Minibinder variants against a DUF2283 domain-containing protein

The target is a DUF2283 domain-containing protein from Actinomycetes.

Target sequence: MAIWFRTCYEDEDLWLYFEVDDEGRVTRQVELRREDSKPVTAASLEEVLQLRNNADLAAMGRYEGQYGVLAEGTAEGWQGQPQACEIPAEDFEKRWVEARRVLVDSR

Starting binder sequence: MSLEEAKELLKEAERRFEEFERKGPKNASKEDVKEFIEKLEEIRVELEELWEQNIKYKRLRALIYSIAERMKVFLSEVEEAQ

The two are predicted to dock like this:
């Protein structure tokens, strides 16, 4: 069963939202600027893995420029991160959809 | 390793990646590319131990890992071109 959580990266003024699968891996990420909730990143593991499988260096760069770099890997220990709390899946999904819409338009 | 040292390593990695990109796969030394990938993997492993303690290192590790994956694709292009 997946979980969704939020944490804070104060040095960069960001809210970080993560989706995590049953194996503890980050599968989706949204980063919002805390001041105004402006999307900064919205990346998914599925898309990243597909780009790697295609071995298209330029496409990998375009993806990261548009949607940011996924903080890939285990989310183990997330409960100890600043202002960490579990959130409903619906809250994550709403933020994901909005961030993807905004980041697509800003390119 | 401190957060500041990790940021410096990332900046250096970005510089070296851009240099390889400018050279292109026909002009890049296969040995230099392999050495760079090995160094990136060493940095990633060190950051992996640190990021469990602090989300700040998780983002830096992700950026280093991204460069490493791009360099692995570049290496295959070098091998095909040479």
């Amino acid at each position: 069963m997946a979980i969704w959580f939020r944490t804070c990266y104060e040095d960069e003024d960001l809210w970080l939202y993560f989706e995590v699968d049953d194996e503890g891996r980050v599968t989706r990420q949204v980063e919002l600027r805390r001041e105004d909730s402006k999307p900064v990143t919205a990346a998914s593991l599925e898309e990243v893995l597909q780009l790697r499988n295609n071995a298209d260096l330029a496409a990998m760069g375009r993806y990261e420029g548009q949607y940011g770099v996924l903080a890939e890997g285990t989310a183990e220990g997330w409960q100890g991160q600043p202002q960490a709390c579990e959130i409903p899946a619906e809250d994550f999904e709403k933020r994901w959809v909005e961030a993807r819409r905004v980041l697509v338009d800003s390119r | 390793m401190s957060l500041e040292e990790a940021k410096e390593l990332l900046k250096e990695a970005e510089r070296r990646f851009e240099e390889f990109e400018r050279k292109g796969p026909k002009n890049a030394s296969k040995e230099d590319v392999k050495e760079f990938i090995e160094k990136l993997e060493e940095i990633r492993v060190e950051l992996e131990e640190l990021w469990e303690q602090n989300i700040k290192y998780k983002r830096l590790r992700a950026l280093i890992y991204s460069i490493a994956e791009r360099m692995k694709v570049f290496l295959s292009e070098v091998e095909e071109a040479q």

All structures and effects on binding described here are computed, and confirming them would take experiments.

The first mutant changes binder Leu3 to Lys and Glu69 to Asp, and it ranks lower than the starting design. In the starting complex, Leu3 on the first helix only grazes target Asp11, while Glu69 on the third helix lies against target Arg52. Aspartate keeps the negative charge but has less reach and is less suited to a helix. The mutant cannot be placed reliably on the target, so its contacts are unknown and neither change can be singled out. The starting design remains the current lead.

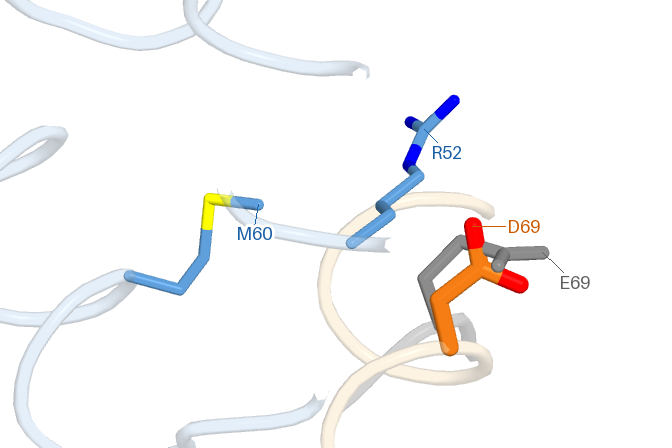
Binder Glu69 to Asp near target Arg52 and Met60, with the old side chain in gray, the new one in orange and target residues in blue. Here and below, any dashes link polar atoms that lie close in one sampled model; only those that persist from model to model count as bonds in the text.

Changing binder Lys58 to Gln together with Phe74 to Asp gives a large predicted loss. Both positions are on the third helix, where Lys58 rests on target Ala71 and hydrogen bonds to the backbone of target Thr74, and Phe74 covers target Leu57. No dependable binding mode emerges for the mutant. A carboxylate beside a leucine is plausibly costly, although the shorter, neutral side chain at position 58 may also contribute.

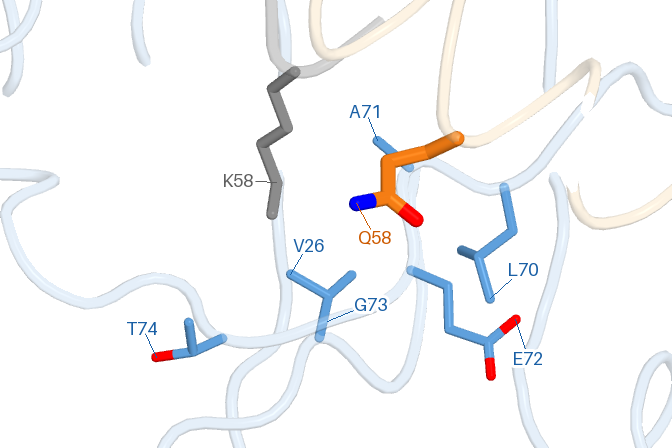
Binder Lys58 to Gln, overlaid on the earlier design's pose, with target Val26 and Leu70 through Thr74.

With binder Arg59 to Val, the predicted effect is negative. The arginine extends from the third helix to lie against target Tyr9 and form a salt bridge with target Glu31. The mutant's placement is uncertain, but a short, uncharged valine could not keep that salt bridge, which suggests that reach and charge matter here.

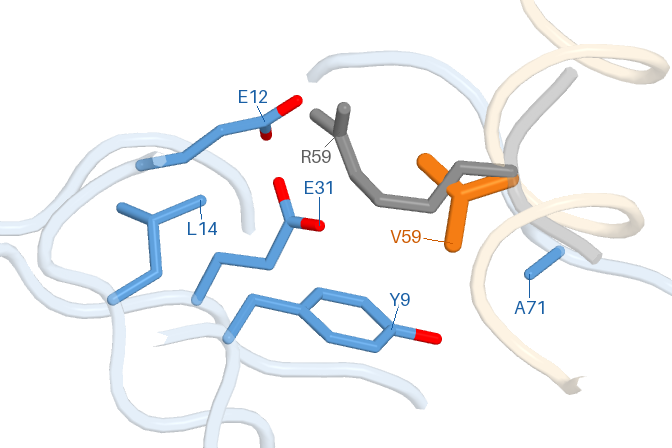
Binder Arg59 to Val, shown with target Tyr9, Glu12, Leu14 and Glu31.

Binder Lys56 to Trp ranks worse than the current lead. Near the beginning of the third helix, the lysine touches target Tyr9 and pairs with the charge of target Asp11. Tryptophan offers more surface but no positive charge, and probably suits this acidic loop less well. The modelled complex is too uncertain to show where the ring would go.

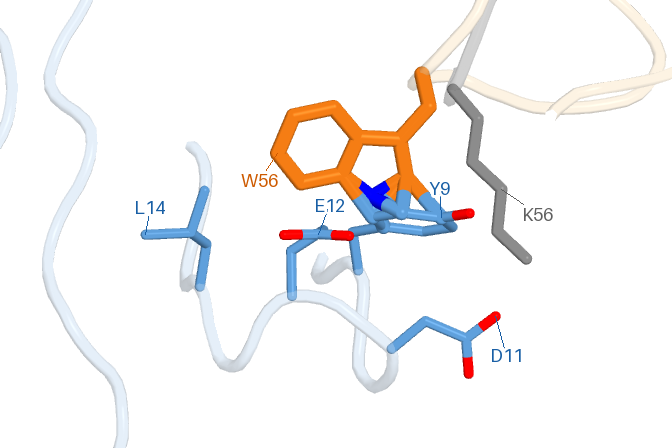
Binder Lys56 to Trp beside target Tyr9, Asp11, Glu12 and Leu14.

The change of binder Val73 to Trp is expected to reduce affinity. Toward the far end of the third helix, the valine fits against a nonpolar patch made of target Ala55, Leu57 and Met60. Tryptophan is also hydrophobic, so its bulk is the likelier problem, though there is no trustworthy structure of this complex to check that against.

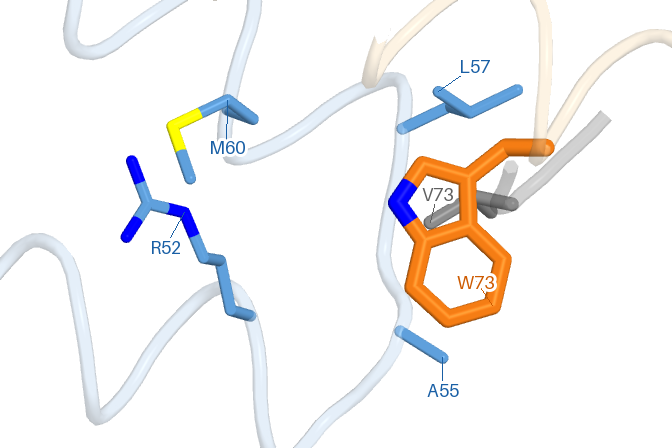
Binder Val73 to Trp among target Arg52, Ala55, Leu57 and Met60.

Binder Leu63 to Trp brings a predicted loss. The leucine sits midway along the third helix, in contact with target Val69. With tryptophan there, the binder has no well-defined position on the target. One possible reading is that the space beside this target loop accepts a medium aliphatic side chain but not a broad, rigid ring.

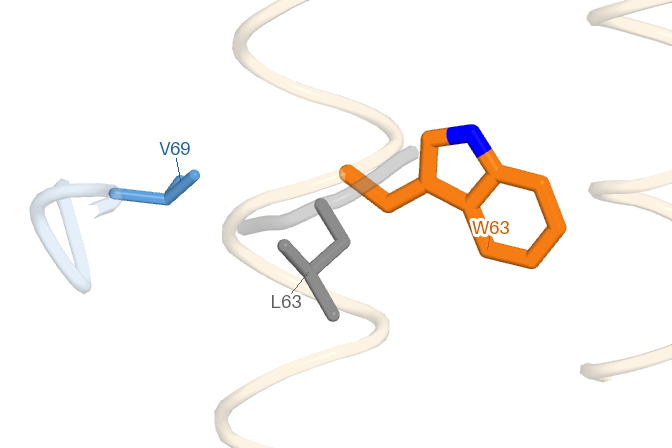
Binder Leu63 to Trp next to target Val69.

Changing binder Lys58 to Tyr produces a large predicted gain. The lysine touches target Ala71 and bonds to the backbone of target Thr74. The tyrosine keeps the Ala71 contact and reaches the target's strands, where it packs against Tyr9, Leu16, Phe18 and Glu31 and hydrogen bonds to Gln29 and Glu31. The site appears to suit an aromatic ring tipped with a hydroxyl, which can serve both its nonpolar and its polar residues.

Nearby, binder Ile55 gains contact with target Pro82, and binder Arg59 adds a salt bridge to target Glu12. Binder Trp51 leaves target Thr74, binder Lys56 leaves target Tyr9, and the backbone hydrogen bond between binder Ile55 and target Gln81 disappears. This mutant becomes the current lead, carrying Tyr58 forward.

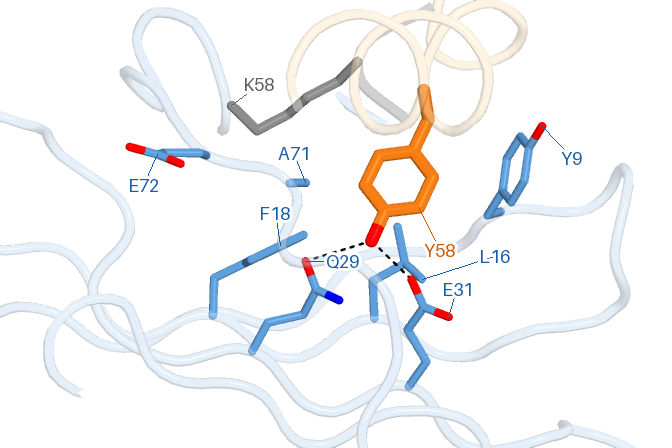
Binder Lys58 to Tyr with target Tyr9, Leu16, Phe18, Gln29, Glu31 and Ala71.

Binder Glu77 to Leu is expected to enhance affinity. Near the end of the third helix, the glutamate only brushes target Ala55 and Leu57, whereas the leucine settles against Leu57. Binder Val73 also picks up a contact with target Arg52. Replacing a charge with a hydrocarbon side chain probably makes a better match for the edge of this nonpolar patch. The current lead now holds both Tyr58 and Leu77.

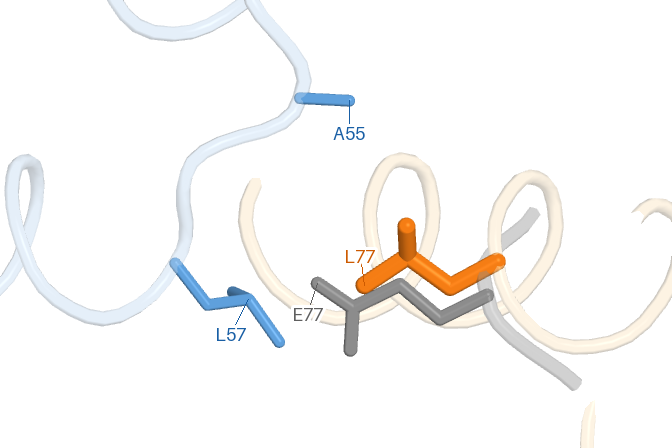
Binder Glu77 to Leu alongside target Ala55 and Leu57.

A mutant combining binder Tyr58 to Ala with Leu77 to Lys ranks far lower. Alanine gives up the tyrosine's packing and hydrogen bonds on the target's strands and scarcely reaches target Ala71. Lys77 trades contact with target Leu57 for a hydrogen bond to the backbone of target Ala55. Among other shifts, binder Arg59 loses target Tyr9 and Glu12, while binder Trp51 and Ile55 gain backbone hydrogen bonds with target Gln81. The missing ring is the likeliest main cause, but the two changes are not tested separately.

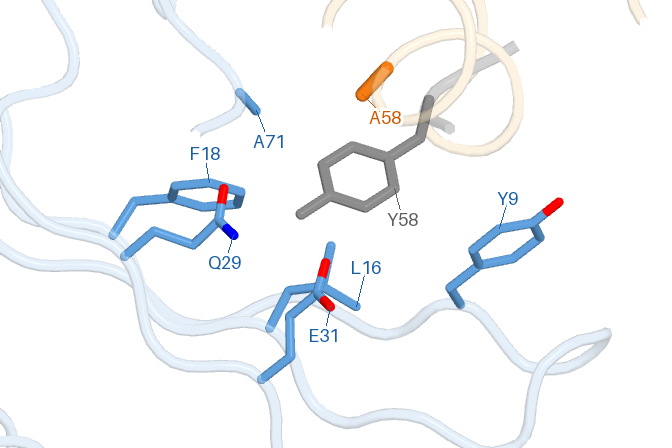
Binder Tyr58 to Ala, shown against target Tyr9, Leu16, Phe18, Gln29, Glu31 and Ala71.

For binder Arg61 to Ile, the predicted effect is negative. From the third helix, the arginine donates a hydrogen bond to the backbone of target Glu72. Isoleucine has no side-chain donor and makes no lasting contact with the target. A hydrogen bond that the current lead makes between binder Glu48 and target Thr74 also goes. The target loop seems to favor a long polar side chain that can reach its backbone.

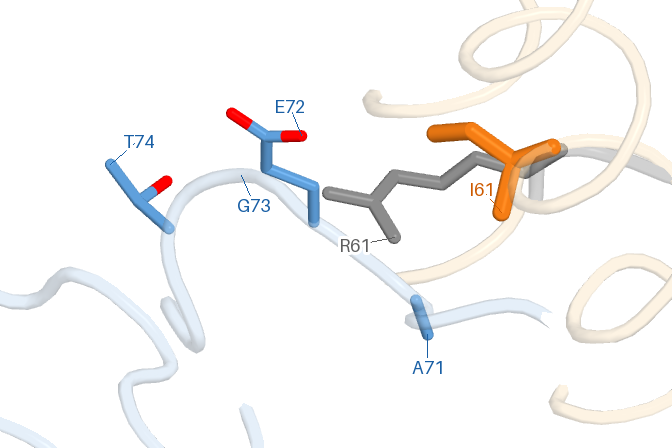
Binder Arg61 to Ile beside target Ala71, Glu72, Gly73 and Thr74.

Binder Arg59 to Lys ranks lower than the current lead. Arginine lies on target Tyr9 and bridges to both target Glu12 and Glu31, while lysine retains only the Glu31 salt bridge. Elsewhere, binder Lys56 gains a backbone hydrogen bond with target Tyr9, and binder Ile55 slips off target Gln81. Taken with the valine mutant, this suggests that positive charge alone is not enough, and that arginine's flat guanidinium group is better shaped to serve the ring and the acids together.

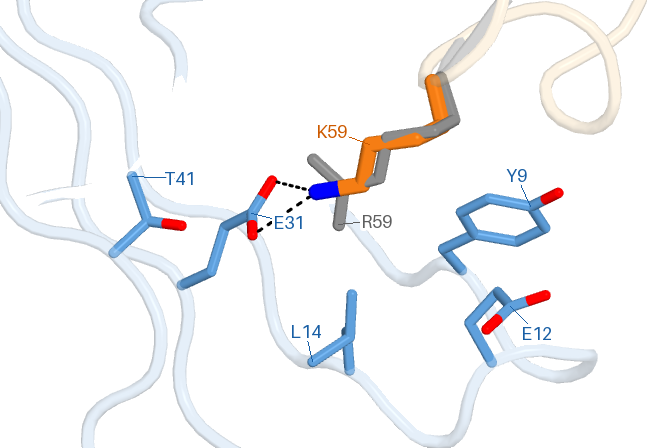
Binder Arg59 to Lys near target Tyr9, Glu12, Leu14 and Glu31.

Changing binder Glu69 to Ala leaves the ranking about the same. The glutamate both touches target Arg52 and forms a salt bridge with it, and alanine keeps the contact without the charge pairing. The bond from binder Glu48 to target Thr74 is lost as well. Neither interaction appears essential, although alanine's strong preference for helices could offset a small cost. The current lead keeps Glu69.

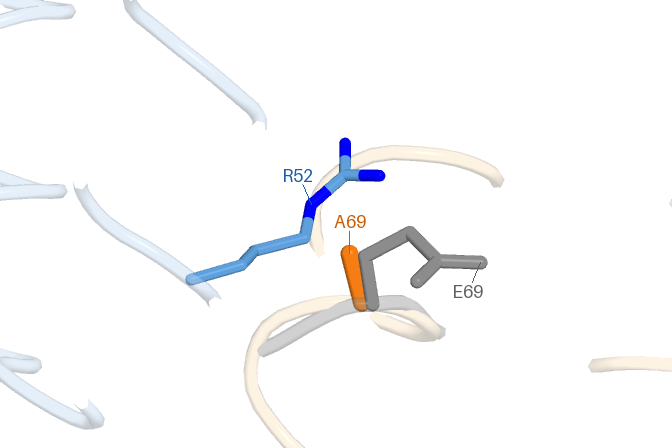
Binder Glu69 to Ala facing target Arg52.

Binder Glu48 to Pro results in a large predicted loss. Glu48, on the second helix, hydrogen bonds to target Thr74, whereas proline has no stable contact. That bond is unlikely to explain the result, since the Ala69 mutant loses it without falling in rank. More probably, proline distorts the helix and shifts the binding face. In keeping with this, binder Tyr58 stops packing against target Glu31, binder Arg61 releases target Glu72 and binder Val73 leaves target Arg52, although binder Ile55 and Lys56 gain contacts on the target's strands.

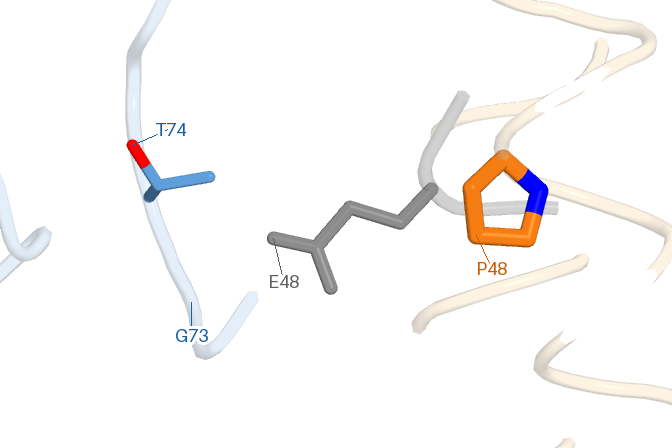
Binder Glu48 to Pro with target Gly73 and Thr74.

The predicted effect of binder Arg70 to Tyr is roughly neutral. From this third-helix position, either side chain lies across target Leu57 and Met60, but only arginine forms a salt bridge with target Glu64. In the mutant, binder Phe74 loses target Leu57 and binder Trp51 meets target Gln81. The nonpolar contact may matter more here than the charge, or the gains and losses may cancel. The change is not carried forward.

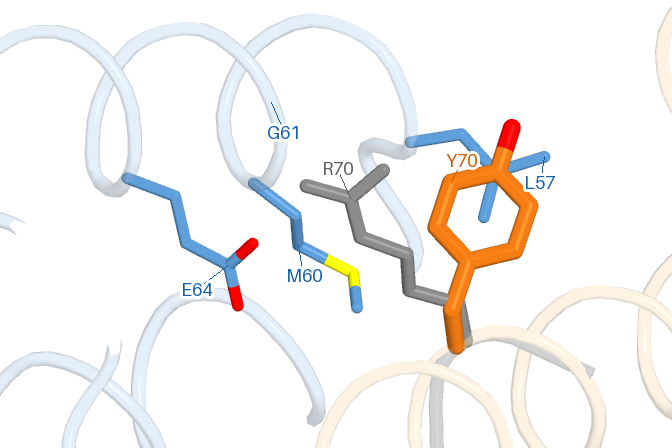
Binder Arg70 to Tyr near target Leu57, Met60, Gly61 and Glu64.

The mutant with binder Glu52 to Gln and Arg70 to Lys ranks higher. On the second helix, Glu52 holds a negative charge close to target Glu76, while the neutral glutamine only skims target Thr74 and Glu76. Lys70 preserves the arginine's contacts with target Leu57 and Met60 and its salt bridge with target Glu64. Binder Glu48 loses its bond to target Thr74. Relief of charge repulsion is a reasonable explanation, but neither change is tested alone. Both pass into the current lead.

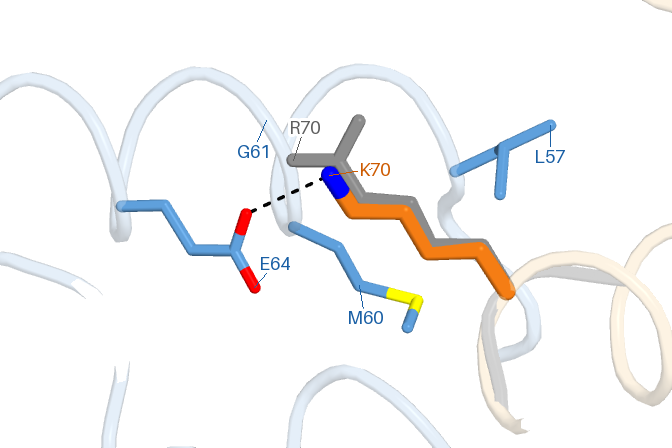
Binder Arg70 to Lys, shown with target Leu57, Met60, Gly61 and Glu64.

Together, binder Glu69 to Lys and Leu77 to Pro are expected to reduce affinity. Lys69 still touches target Arg52, but like charges now stand where there was a salt bridge. Leu77, which in the current lead only grazes target Ala55, gives way to a proline with no persistent contact, and binder Val73 loses target Arg52. Charge repulsion, a disturbed end of the third helix, or both could be responsible. Neither change is kept.

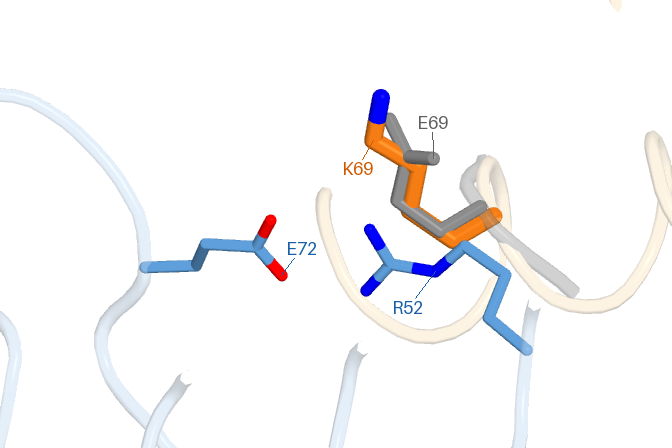
Binder Glu69 to Lys near target Arg52 and Glu72.

Binder Lys56 to Leu ranks worse. The lysine's salt bridge with target Asp11 is replaced by simple packing against that residue and a backbone hydrogen bond with target Tyr9. Binder Tyr58 also loses its packing against target Glu31, and binder Arg59 its salt bridge with target Glu12. Since leucine and tryptophan both rank below lysine here, the positive charge is probably what counts.

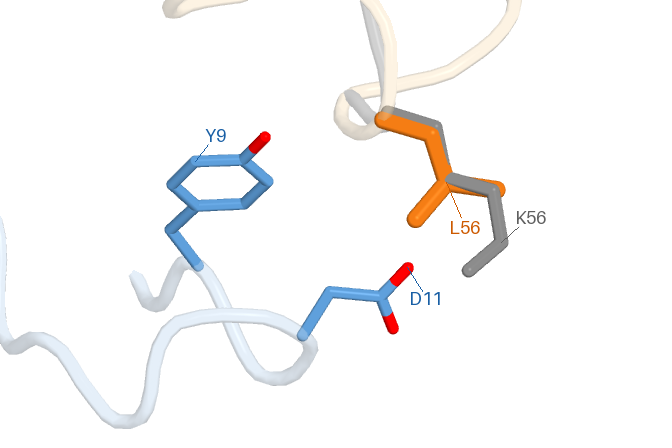
Binder Lys56 to Leu beside target Tyr9 and Asp11.

The best design overall carries Glu52 to Gln, Lys58 to Tyr, Arg70 to Lys and Glu77 to Leu. It ranks far higher than the starting design, and its interface is predicted with confidence.

Final binder sequence: MSLEEAKELLKEAERRFEEFERKGPKNASKEDVKEFIEKLEEIRVELEELWQQNIKYYRLRALIYSIAEKMKVFLSLVEEAQ

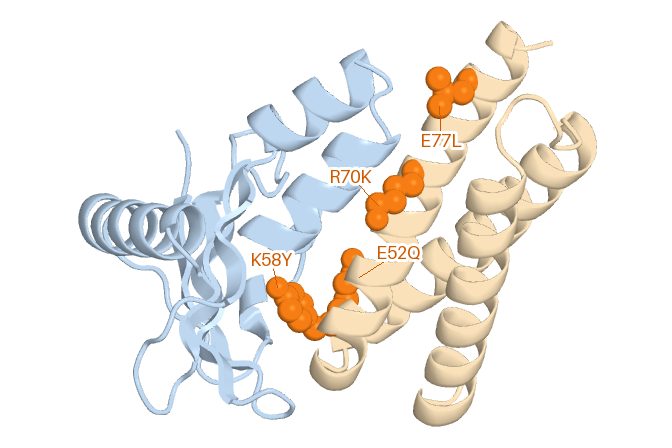
The whole final complex, with the target in pale blue, the binder in pale orange and the side chains that differ from the start as orange spheres.

Against this target, the predictions favor an interface carried by the binder's third helix. The clearest preference is for tyrosine at binder position 58, with its ring against target Tyr9, Leu16 and Phe18 and its hydroxyl bonding to target Gln29 and Glu31. Around it, they favor long, basic binder side chains: Lys56 for target Asp11, Arg59 for target Tyr9, Glu12 and Glu31, and Arg61 for the backbone of target Glu72.

Farther along the helix, the favored binder has modestly sized nonpolar residues, with Leu63 on target Val69, and Val73 and Leu77 at the patch around target Ala55 and Leu57. It also retains Phe74 beside that patch. Binder position 70 accepts arginine, lysine or tyrosine, all able to lie across target Leu57 and Met60, and binder position 69 accepts glutamate or alanine. A neutral residue at binder position 52 may help near target Glu76.

In the binder, the predictions disfavor tryptophan at 63 or 73, the hydrophobic replacements tried at 56, 59 and 61, lysine at 59, and proline at 48. On the weaker evidence of paired changes, they also argue against alanine or glutamine at 58, aspartate at 74, lysine or proline at 77, and a positive charge facing target Arg52.